Substitutions in a minibinder against a DUF3261 protein

A methionine, with its flexible, sulfur-bearing side chain, sits on a strand of our target, a DUF3261 domain-containing protein from Nannocystis. Here we compare a ranked series of variants of a 69-residue helical minibinder designed against this protein. The structures and binding effects, however believable, are computed rather than measured.

Target sequence: MNSRAWSIGHVVAAMLLGACAKGQEAETAPPRELRDADYPGALATTLTGPDFMARQRLRGTARGREIGGEVVLQKQGDALTLVGLTPFATKAFVARQQGAEVKVQVFAPEGKLPFPPRFMLLDVNRVQFLGLPGAPLADGTHRGEVGEETVTEVWQGGALLERRFERKDGAPAGAIVVTYEGGMKDGALPPRLKLVNGWFGYEIAVETLQWQPL

Starting binder: SEESDGDIIQILLLLQLEKLGPKAVKKLKDSDARKEVKKAVKKDPGLRKFLKNFGFSDKQIDDFLKSPD

Co-folded model of the target and the binder:
Amino acid sequence: MNSRAWSIGHVVAAMLLGACAKGQEAETAPPRELRDADYPGALATTLTGPDFMARQRLRGTARGREIGGEVVLQKQGDALTLVGLTPFATKAFVARQQGAEVKVQVFAPEGKLPFPPRFMLLDVNRVQFLGLPGAPLADGTHRGEVGEETVTEVWQGGALLERRFERKDGAPAGAIVVTYEGGMKDGALPPRLKLVNGWFGYEIAVETLQWQPL
Amino acid sequence: SEESDGDIIQILLLLQLEKLGPKAVKKLKDSDARKEVKKAVKKDPGLRKFLKNFGFSDKQIDDFLKSPD
């Protein structure tokens, strides 16, 4: 039994059962399993800014369903640790990033996670660590490249208001857009931000409930 | 609410102890992690200060220490 196949197989099985329930889907392919490569993106190997630990509340929608939960995010040097919490504040998963390596431990029952934890780390990287070089940038719209993505940033008064990602090769089509309520200054997360993922059709509002420098 | 605070406190402390040394964390057995975290808080005032800086009150920390393993 393969641990990657375990996680991917449970998501695919849920999607296949939904497709089969319609009864007239013989000409359509079943939903393909979600793999790490299905969500492209860079993992920052150098994490600039202060070390911190934060407790965050997530609220959003994915494919018409409400999603949410709480996480603990720790940055220590160039390492990230993301702990997903159950509604009872026990560990649902622990995802750790060091350089390009991601290690995931899942504690929640089979099929209870809405997304692979690796995908959440990719979103954390886009929100906080995959920006245009030379910040803070001058007021206005700036465009550049980070890895295989075009990045567009809107700056005002030394604060980042919006960061947009688009694949250079157009696959997936669409954009991931992050908006920072009140702006992000000096790499410090604002109390609230929103990520709209146009590639997979979800959005997440993030509220930082508690924050401590380390 | 108090039970939820205790589980979050335990997670934060385990992450903080891991920062101090992966060998220390590796010696913790899964079945005893909460007990060992409580011992560490009782012996090291710096861990209580860490939790207070994170926003937990002394009452919340004491409730965690009194909670069942």

Each step makes substitutions in the parent, meaning the best design so far, and is judged against it. Substitutions always refer to the binder.

Q: Step 1. How does predicted affinity change with Ile11Met and Glu18Asn?

A: Predicted affinity falls. On helix 1, a branched hydrophobic side chain becomes a flexible one, and a negative charge gives way to a shorter amide. Neither the start nor the variant can be placed reliably on the target, so contacts cannot explain the drop. The start remains the parent.

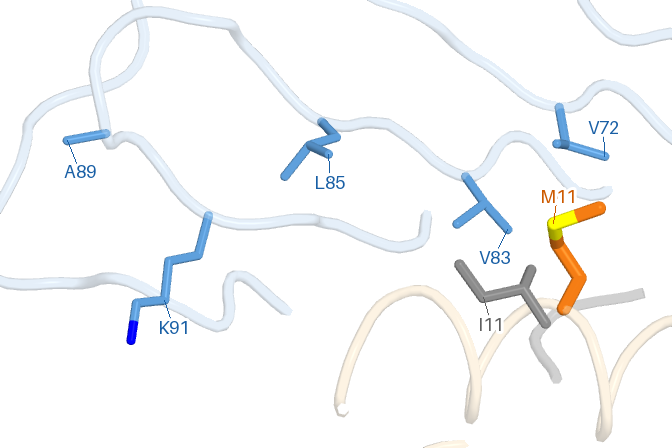
Ile11Met near target Val72, Val83 and Lys91, with the old side chain gray, the new one orange and target residues blue, as in all close-ups. Each close-up shows one of several predicted models, with close polar atoms joined by dashes; a bond that most other predictions lack is treated as absent in the text.

Q: Step 2. What's the binding verdict on Leu12Phe, Leu15Gln and Lys19Ser?

A: Unfavorable: weaker predicted binding. Along one side of helix 1, these add an aromatic ring, make a hydrophobic position polar and remove a positive charge. The binding geometry is still uncertain, leaving the cause open, and none is kept.

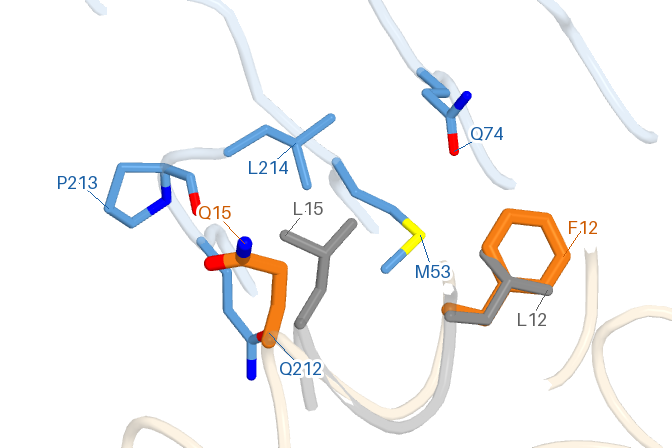
Leu15Gln and Leu12Phe near target Met53, Gln74 and Leu214, with the old binder laid onto the new pose.

Q: Step 3. Do Leu15Tyr and Asn53Asp weaken the interaction between binder and target?

A: Yes, the modelled interaction weakens. Helix 1 gains a bulky ring and helix 4 a negative charge, but there is no dependable complex in which to read their effects. The parent stays.

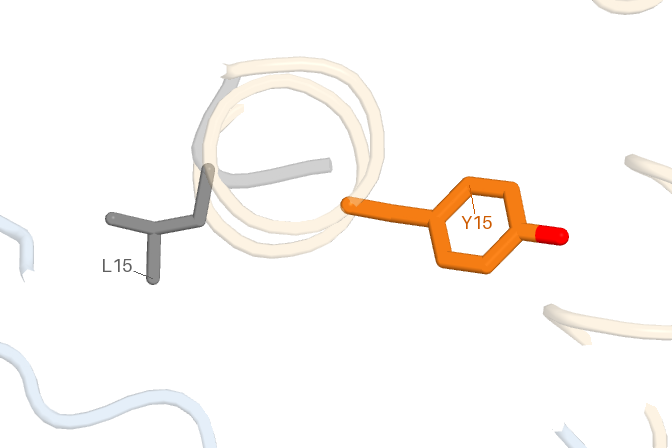
Leu15Tyr, with the old binder laid onto the new pose and no target residue close enough to draw.

Q: Step 4. What happens to predicted affinity with Asp7Val, Leu15Gln and Phe54Pro?

A: It falls, and the variant is dropped. Proline lacks the backbone hydrogen that helps hold a helix together, so it may disturb helix 4. That is only an inference, since helix 1 also changes and neither design docks convincingly.

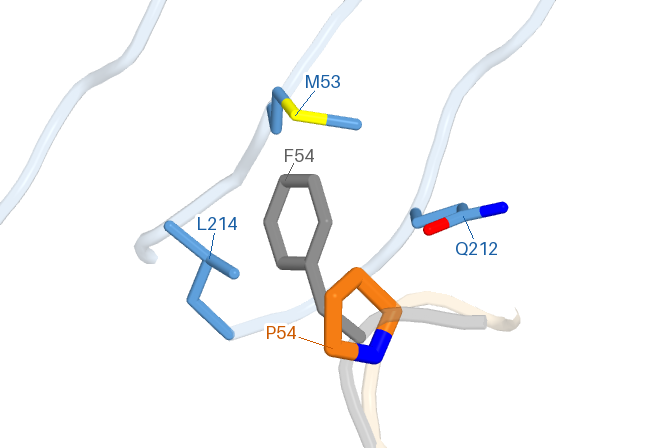
Phe54Pro near target Met53, Gln212 and Leu214, with the old binder superposed on the new pose.

Q: Step 5. What's the binding verdict on Asp7Asn and Leu12Val?

A: Favorable: much stronger predicted binding. A binder with no clear placement now has one. On helix 1, Asn7 hydrogen-bonds to the backbone of target Phe88 and rests against Ala89 in the same loop, while binder Val12 packs against target Met53.

Asparagine's side chain can donate a hydrogen bond, which charged aspartate cannot, and it costs less to remove from water. The smaller valine may let the helix sit closer to the strands. Either could account for the gain, and both are carried into the new parent.

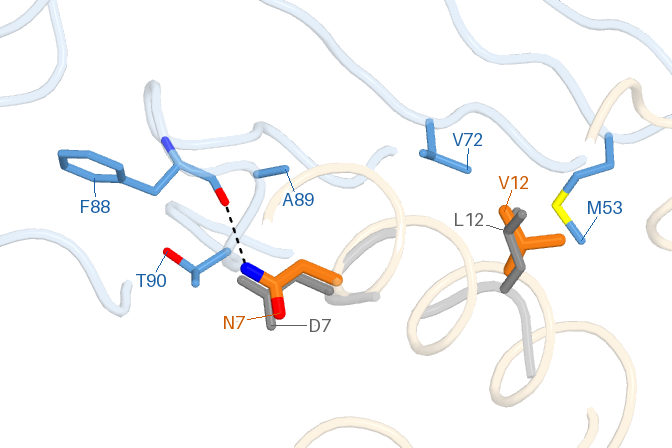
Asp7Asn and Leu12Val with target Met53, Val72, Phe88 and Ala89.

Q: Step 6. Do Ser4Ile and Lys26Thr weaken the interaction?

A: Yes, it is predicted to weaken greatly. In the parent, Ser4 on helix 1 only grazes target Pro87, Phe88 and Ala89, and Lys26 on helix 2 makes no lasting target contact. Such sparse contacts do not explain why the variant loses its defined placement. The parent stands.

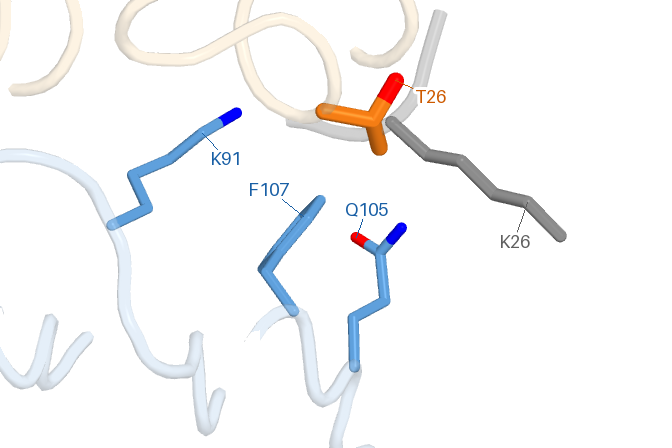
Lys26Thr near target Lys91, Gln105 and Phe107, with the variant laid onto the parent's pose.

Q: Step 7. How does predicted affinity respond to Gln10Leu, Leu15Val and Gln16Ile?

A: It falls sharply, and the docking becomes uncertain. On the parent's helix 1, Leu15 lies against target Met53 and Gln74, whereas Gln16 only brushes the target and Gln10 has no regular partner there. Valine may be too short to replace that leucine, and both valine and isoleucine branch near the backbone, which suits a helix less well. These effects cannot be separated, and all three substitutions are discarded.

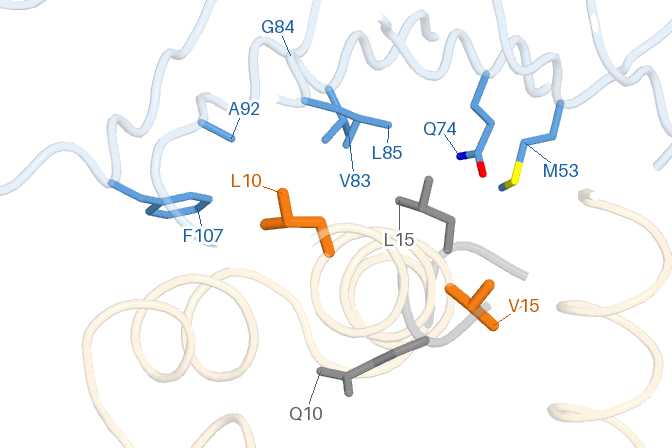
Leu15Val and Gln10Leu with target Met53, Gln74, Val83 and Leu85.

Q: Step 8. What's the binding verdict on Gln16His, Asp30Asn and Phe54Leu?

A: Unfavorable: far weaker predicted binding, with no trustworthy complex. The parent's Phe54, on helix 4, spans two target strands, from Met53 to Arg55 and from Gln210 to Gln212. Leucine probably covers that surface less well than a broad ring. However, Asp30Asn on helix 3 also removes the charge that pairs with target Lys91, and Gln16His alters a marginal contact. The parent is retained.

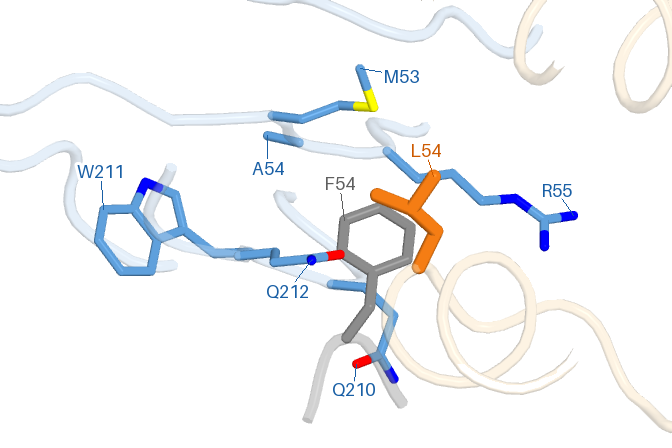
Phe54Leu with target Met53 to Arg55 and Gln210 to Gln212.

Q: Step 9. Do Phe50Met and Phe54Gln weaken the interaction?

A: Yes, severely, according to the prediction. Both rings on helix 4 meet the target in the parent, with Phe50 against target Met53, Gln212 and Leu214. Trading them for a flexible chain and a polar amide likely dismantles a shared hydrophobic patch. The variant finds no definite position and is set aside.

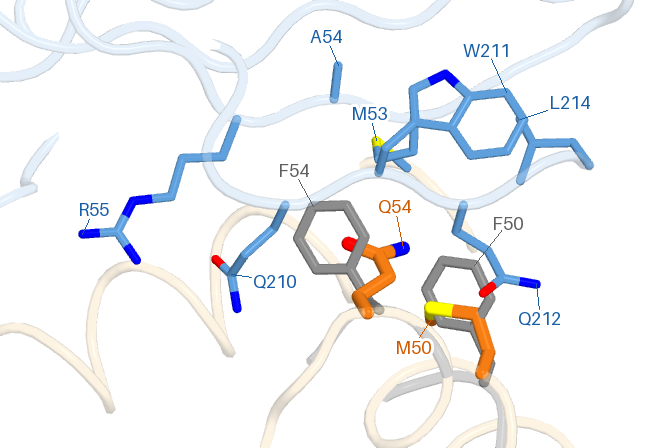
Phe54Gln and Phe50Met near target Met53, Trp211, Gln212 and Leu214, overlaid on the parent's pose.

Q: Step 10. What change in predicted affinity follows Ile8Tyr, Leu20Asp and Val25Leu?

A: It drops steeply, so the parent stays. Binder Ile8 fits against target Arg55 and Ala89, where tyrosine may be too bulky. Leu20 on helix 1 and Val25 on helix 2 have no consistent target contact, so their replacements might act through the binder's own fold. The variant's placement is too doubtful to tell.

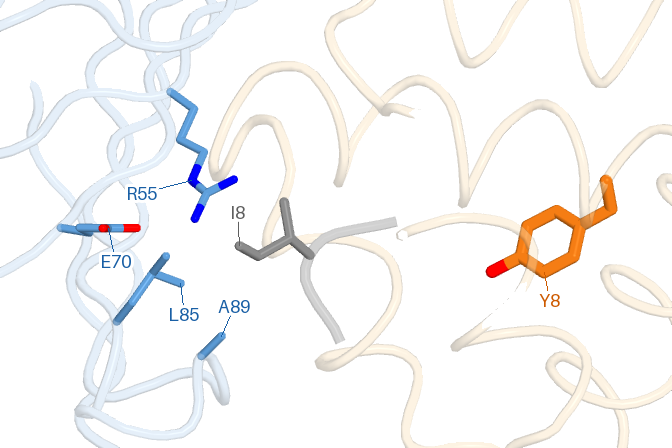
Ile8Tyr near target Arg55, Glu70, Leu85 and Ala89, overlaid on the parent's pose.

Q: Step 11. What's the binding verdict on Ile11Leu, Leu15Asp and Leu20Lys?

A: Unfavorable: binding is expected to be much weaker. The parent's Ile11 leans on target Val83 and Lys91, and leucine changes the shape offered there. Aspartate at position 15 would put a charge against target Met53, plausibly the greater cost, though Lys20 could also matter. No reliable complex emerges, and nothing is kept.

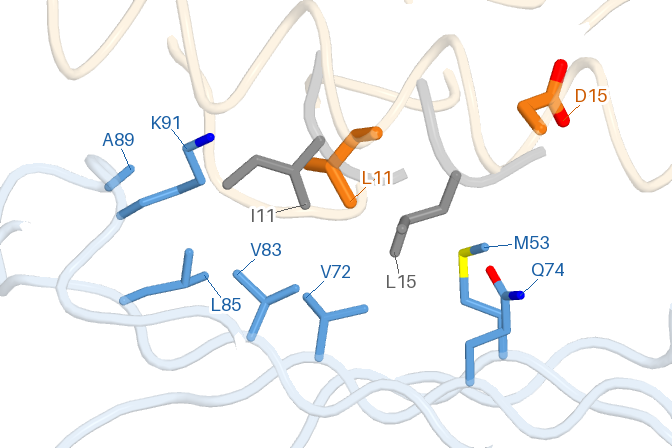
Ile11Leu and Leu15Asp with target Met53, Gln74, Val83 and Lys91.

Q: Step 12. Do Leu15Val and Asp30His weaken the interaction?

A: Yes, the computed interaction is far weaker and its geometry unresolved. Valine again shortens the side chain that reaches target Met53 and Gln74, while histidine gives up the salt bridge to target Lys91. Both losses echo earlier steps, but neither is tested alone. The parent is unchanged.

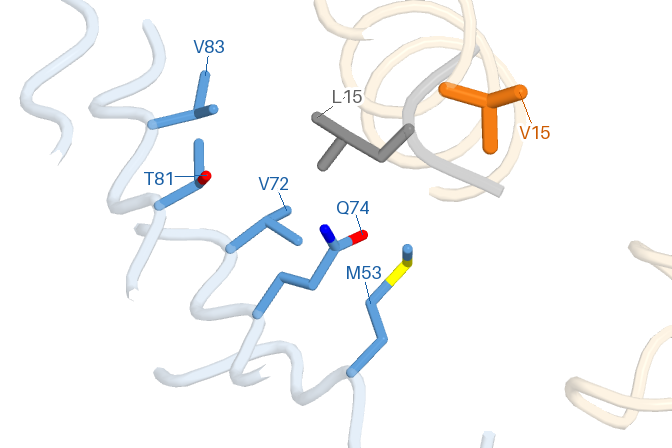
Leu15Val with target Met53, Val72, Gln74, Thr81 and Val83.

Q: Step 13. How does predicted affinity change with Asn7Asp, Leu15Thr and Asn53Asp?

A: It falls a long way, and the variant, lacking a settled position, is dropped. Asp7 returns a charge to the spot beside the backbone of target Phe88, and Thr15 offers less hydrophobic surface to target Met53. Both are plausible causes. Binder Asn53 only skims target Trp211 and Gln212, so it has less contact to lose.

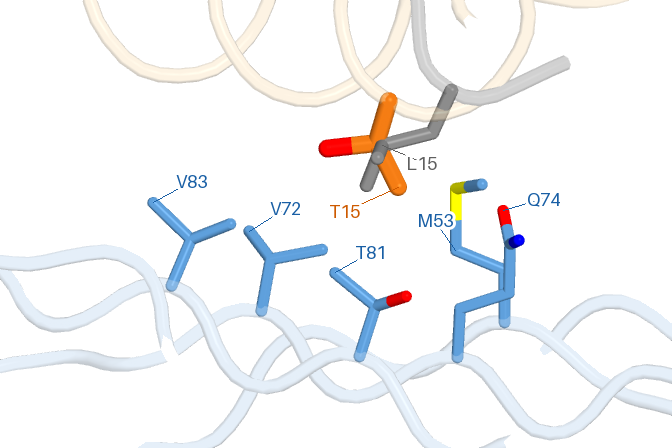
Leu15Thr with target Met53, Val72, Gln74, Thr81 and Val83.

Q: Step 14. What's the binding verdict on Lys19Gln, Gly21Asp and Asn53Asp?

A: Favorable: stronger predicted binding. Where Lys19 has no stable partner, Gln19 reaches target Gln76. Binder Asp53 turns a glancing touch into packing against target Gln212, and the unchanged Ile8 picks up target Leu85. Position 21, in a loop, has no persistent target contact before or after.

All three substitutions make the binder more negative, which might suit a site bearing Arg55, Lys91 and Arg96. None earns the credit alone, and together they form the new parent.

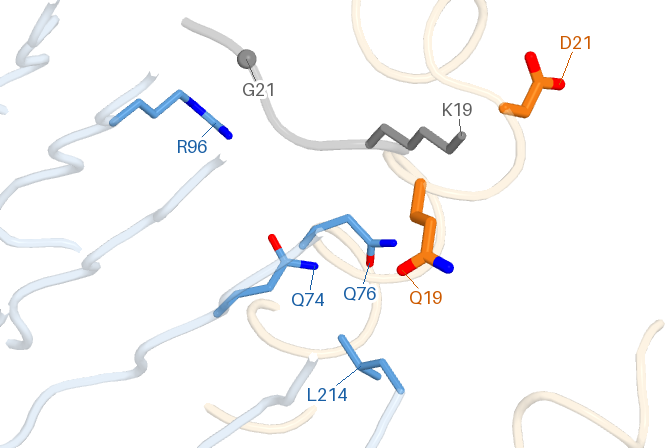
Lys19Gln and Gly21Asp with target Gln74, Gln76, Arg96 and Leu214.

Q: Step 15. Do Phe50Lys, Asp53Gly and Phe54Tyr weaken the interaction?

A: Yes, the predicted loss is large, and the binder no longer docks clearly. Lys50 puts a charge where a ring meets target Gln212 and Leu214. Gly53 removes the side chain touching Gln212 and may loosen helix 4, while Tyr54 adds a hydroxyl to a ring lying against target Met53 and Trp211. Any of these could contribute, and the parent stays.

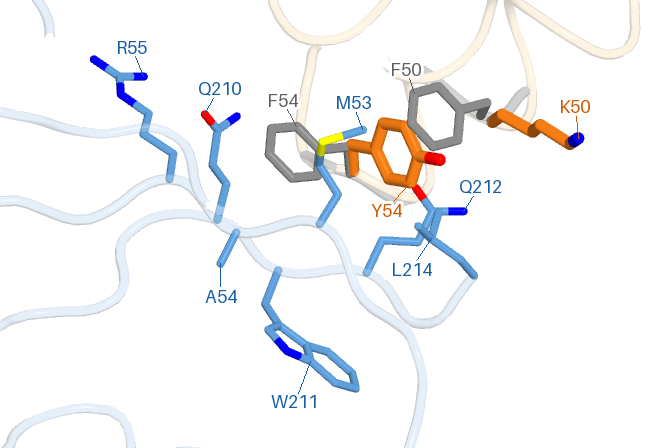
Phe54Tyr and Phe50Lys near target Met53, Trp211, Gln212 and Leu214, overlaid on the parent's pose.

Q: Step 16. What happens to predicted affinity with Ser4Ile, Asp53Asn and Phe56Tyr?

A: It rises. Ile4 packs against target Phe88 and Ala89, nonpolar residues that serine hardly reaches. Tyr56, in a loop, keeps phenylalanine's contact with target Gln210 and adds a hydrogen bond to it. Binder Asn53 touches Gln212 as aspartate does.

Nearby contacts shift too. Binder Phe50 gains target Met53, and Phe54 gains a backbone hydrogen bond to target Gln210 while losing Arg55. Binder Ile8 loses target Leu85. The new contacts at positions 4 and 56 plausibly drive the gain, and this variant becomes the parent. Since Ser4Ile also appears in step 6, that loss may reflect Lys26Thr or the different parent.

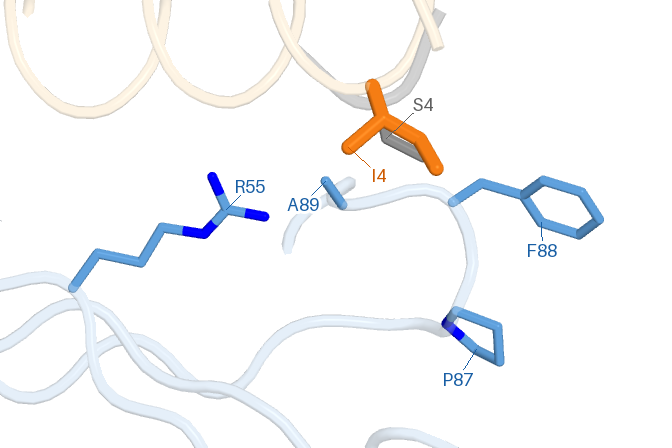
Ser4Ile with target Arg55, Pro87, Phe88 and Ala89.

Q: Step 17. What's the binding verdict on Gln19Val, Phe50Trp and Phe54His?

A: Unfavorable: much weaker predicted binding. Val19 still meets target Gln76, but Trp50 keeps only Met53, losing Gln212 and Leu214. His54 packs against target Gln212 and forms a backbone hydrogen bond there, giving up Met53, Ala54, Gln210 and Trp211. Binder Val12, Asn53 and Tyr56 also lose their packing against target Val72, Gln212 and Gln210, respectively. A larger ring beside a smaller, more polar one seems to unseat helix 4. The parent stands.

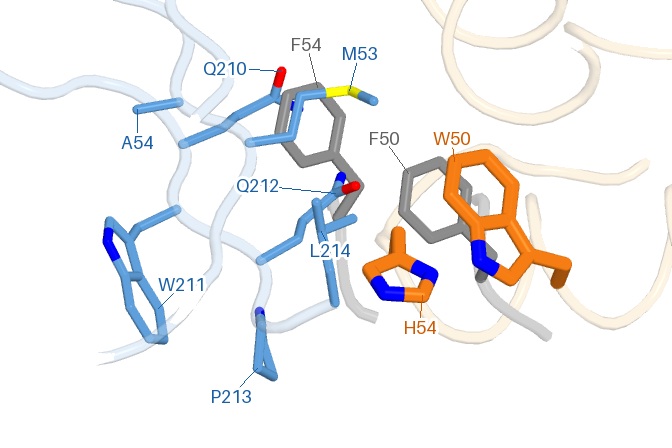
Phe54His and Phe50Trp with target Met53, Ala54 and Gln210 to Leu214.

The best design overall comes from step 16 and is predicted to bind far better than the start, with a confidently modelled interface. It carries Ser4Ile, Asp7Asn, Leu12Val, Lys19Gln, Gly21Asp and Phe56Tyr.

Final binder: SEEIDGNIIQIVLLLQLEQLDPKAVKKLKDSDARKEVKKAVKKDPGLRKFLKNFGYSDKQIDDFLKSPD

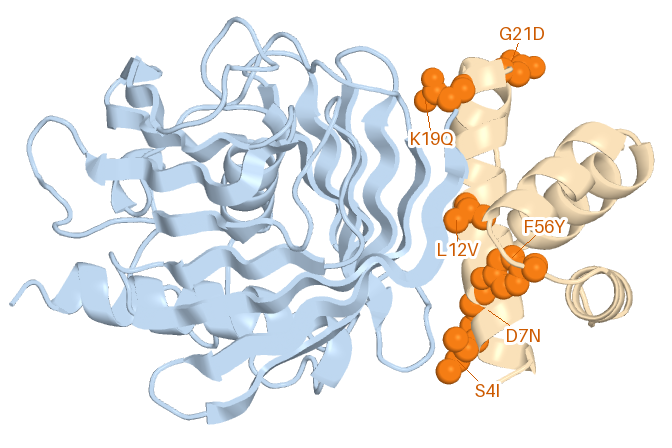
The whole final complex, with the target pale blue, the binder pale orange and side chains that differ from the start as orange spheres.

On helix 1, the predictions favor a hydrophobic stripe: Ile4 against target Phe88 and Ala89, Ile8 against Arg55 and Ala89, Ile11 against Val72, Val83 and Lys91, a compact Val12 against Met53 and Val72, and Leu15 against Met53 and Gln74. Polar binder residues border it, with neutral Asn7 bonding to the backbone of target Phe88, Glu18 forming a salt bridge with Arg96, and Gln19 meeting Gln76.

On helix 4, they favor phenylalanines at positions 50 and 54, covering target Met53 and the stretch from Gln210 to Leu214, followed by a loop tyrosine at 56 that bonds to Gln210. Binder position 53 accepts asparagine or aspartate. Because substitutions always come in groups, the cautions are inferences: avoid shorter or polar side chains at 15, a negative charge at 7, extra bulk at 8, loss of the aspartate at 30, and replacement of either phenylalanine.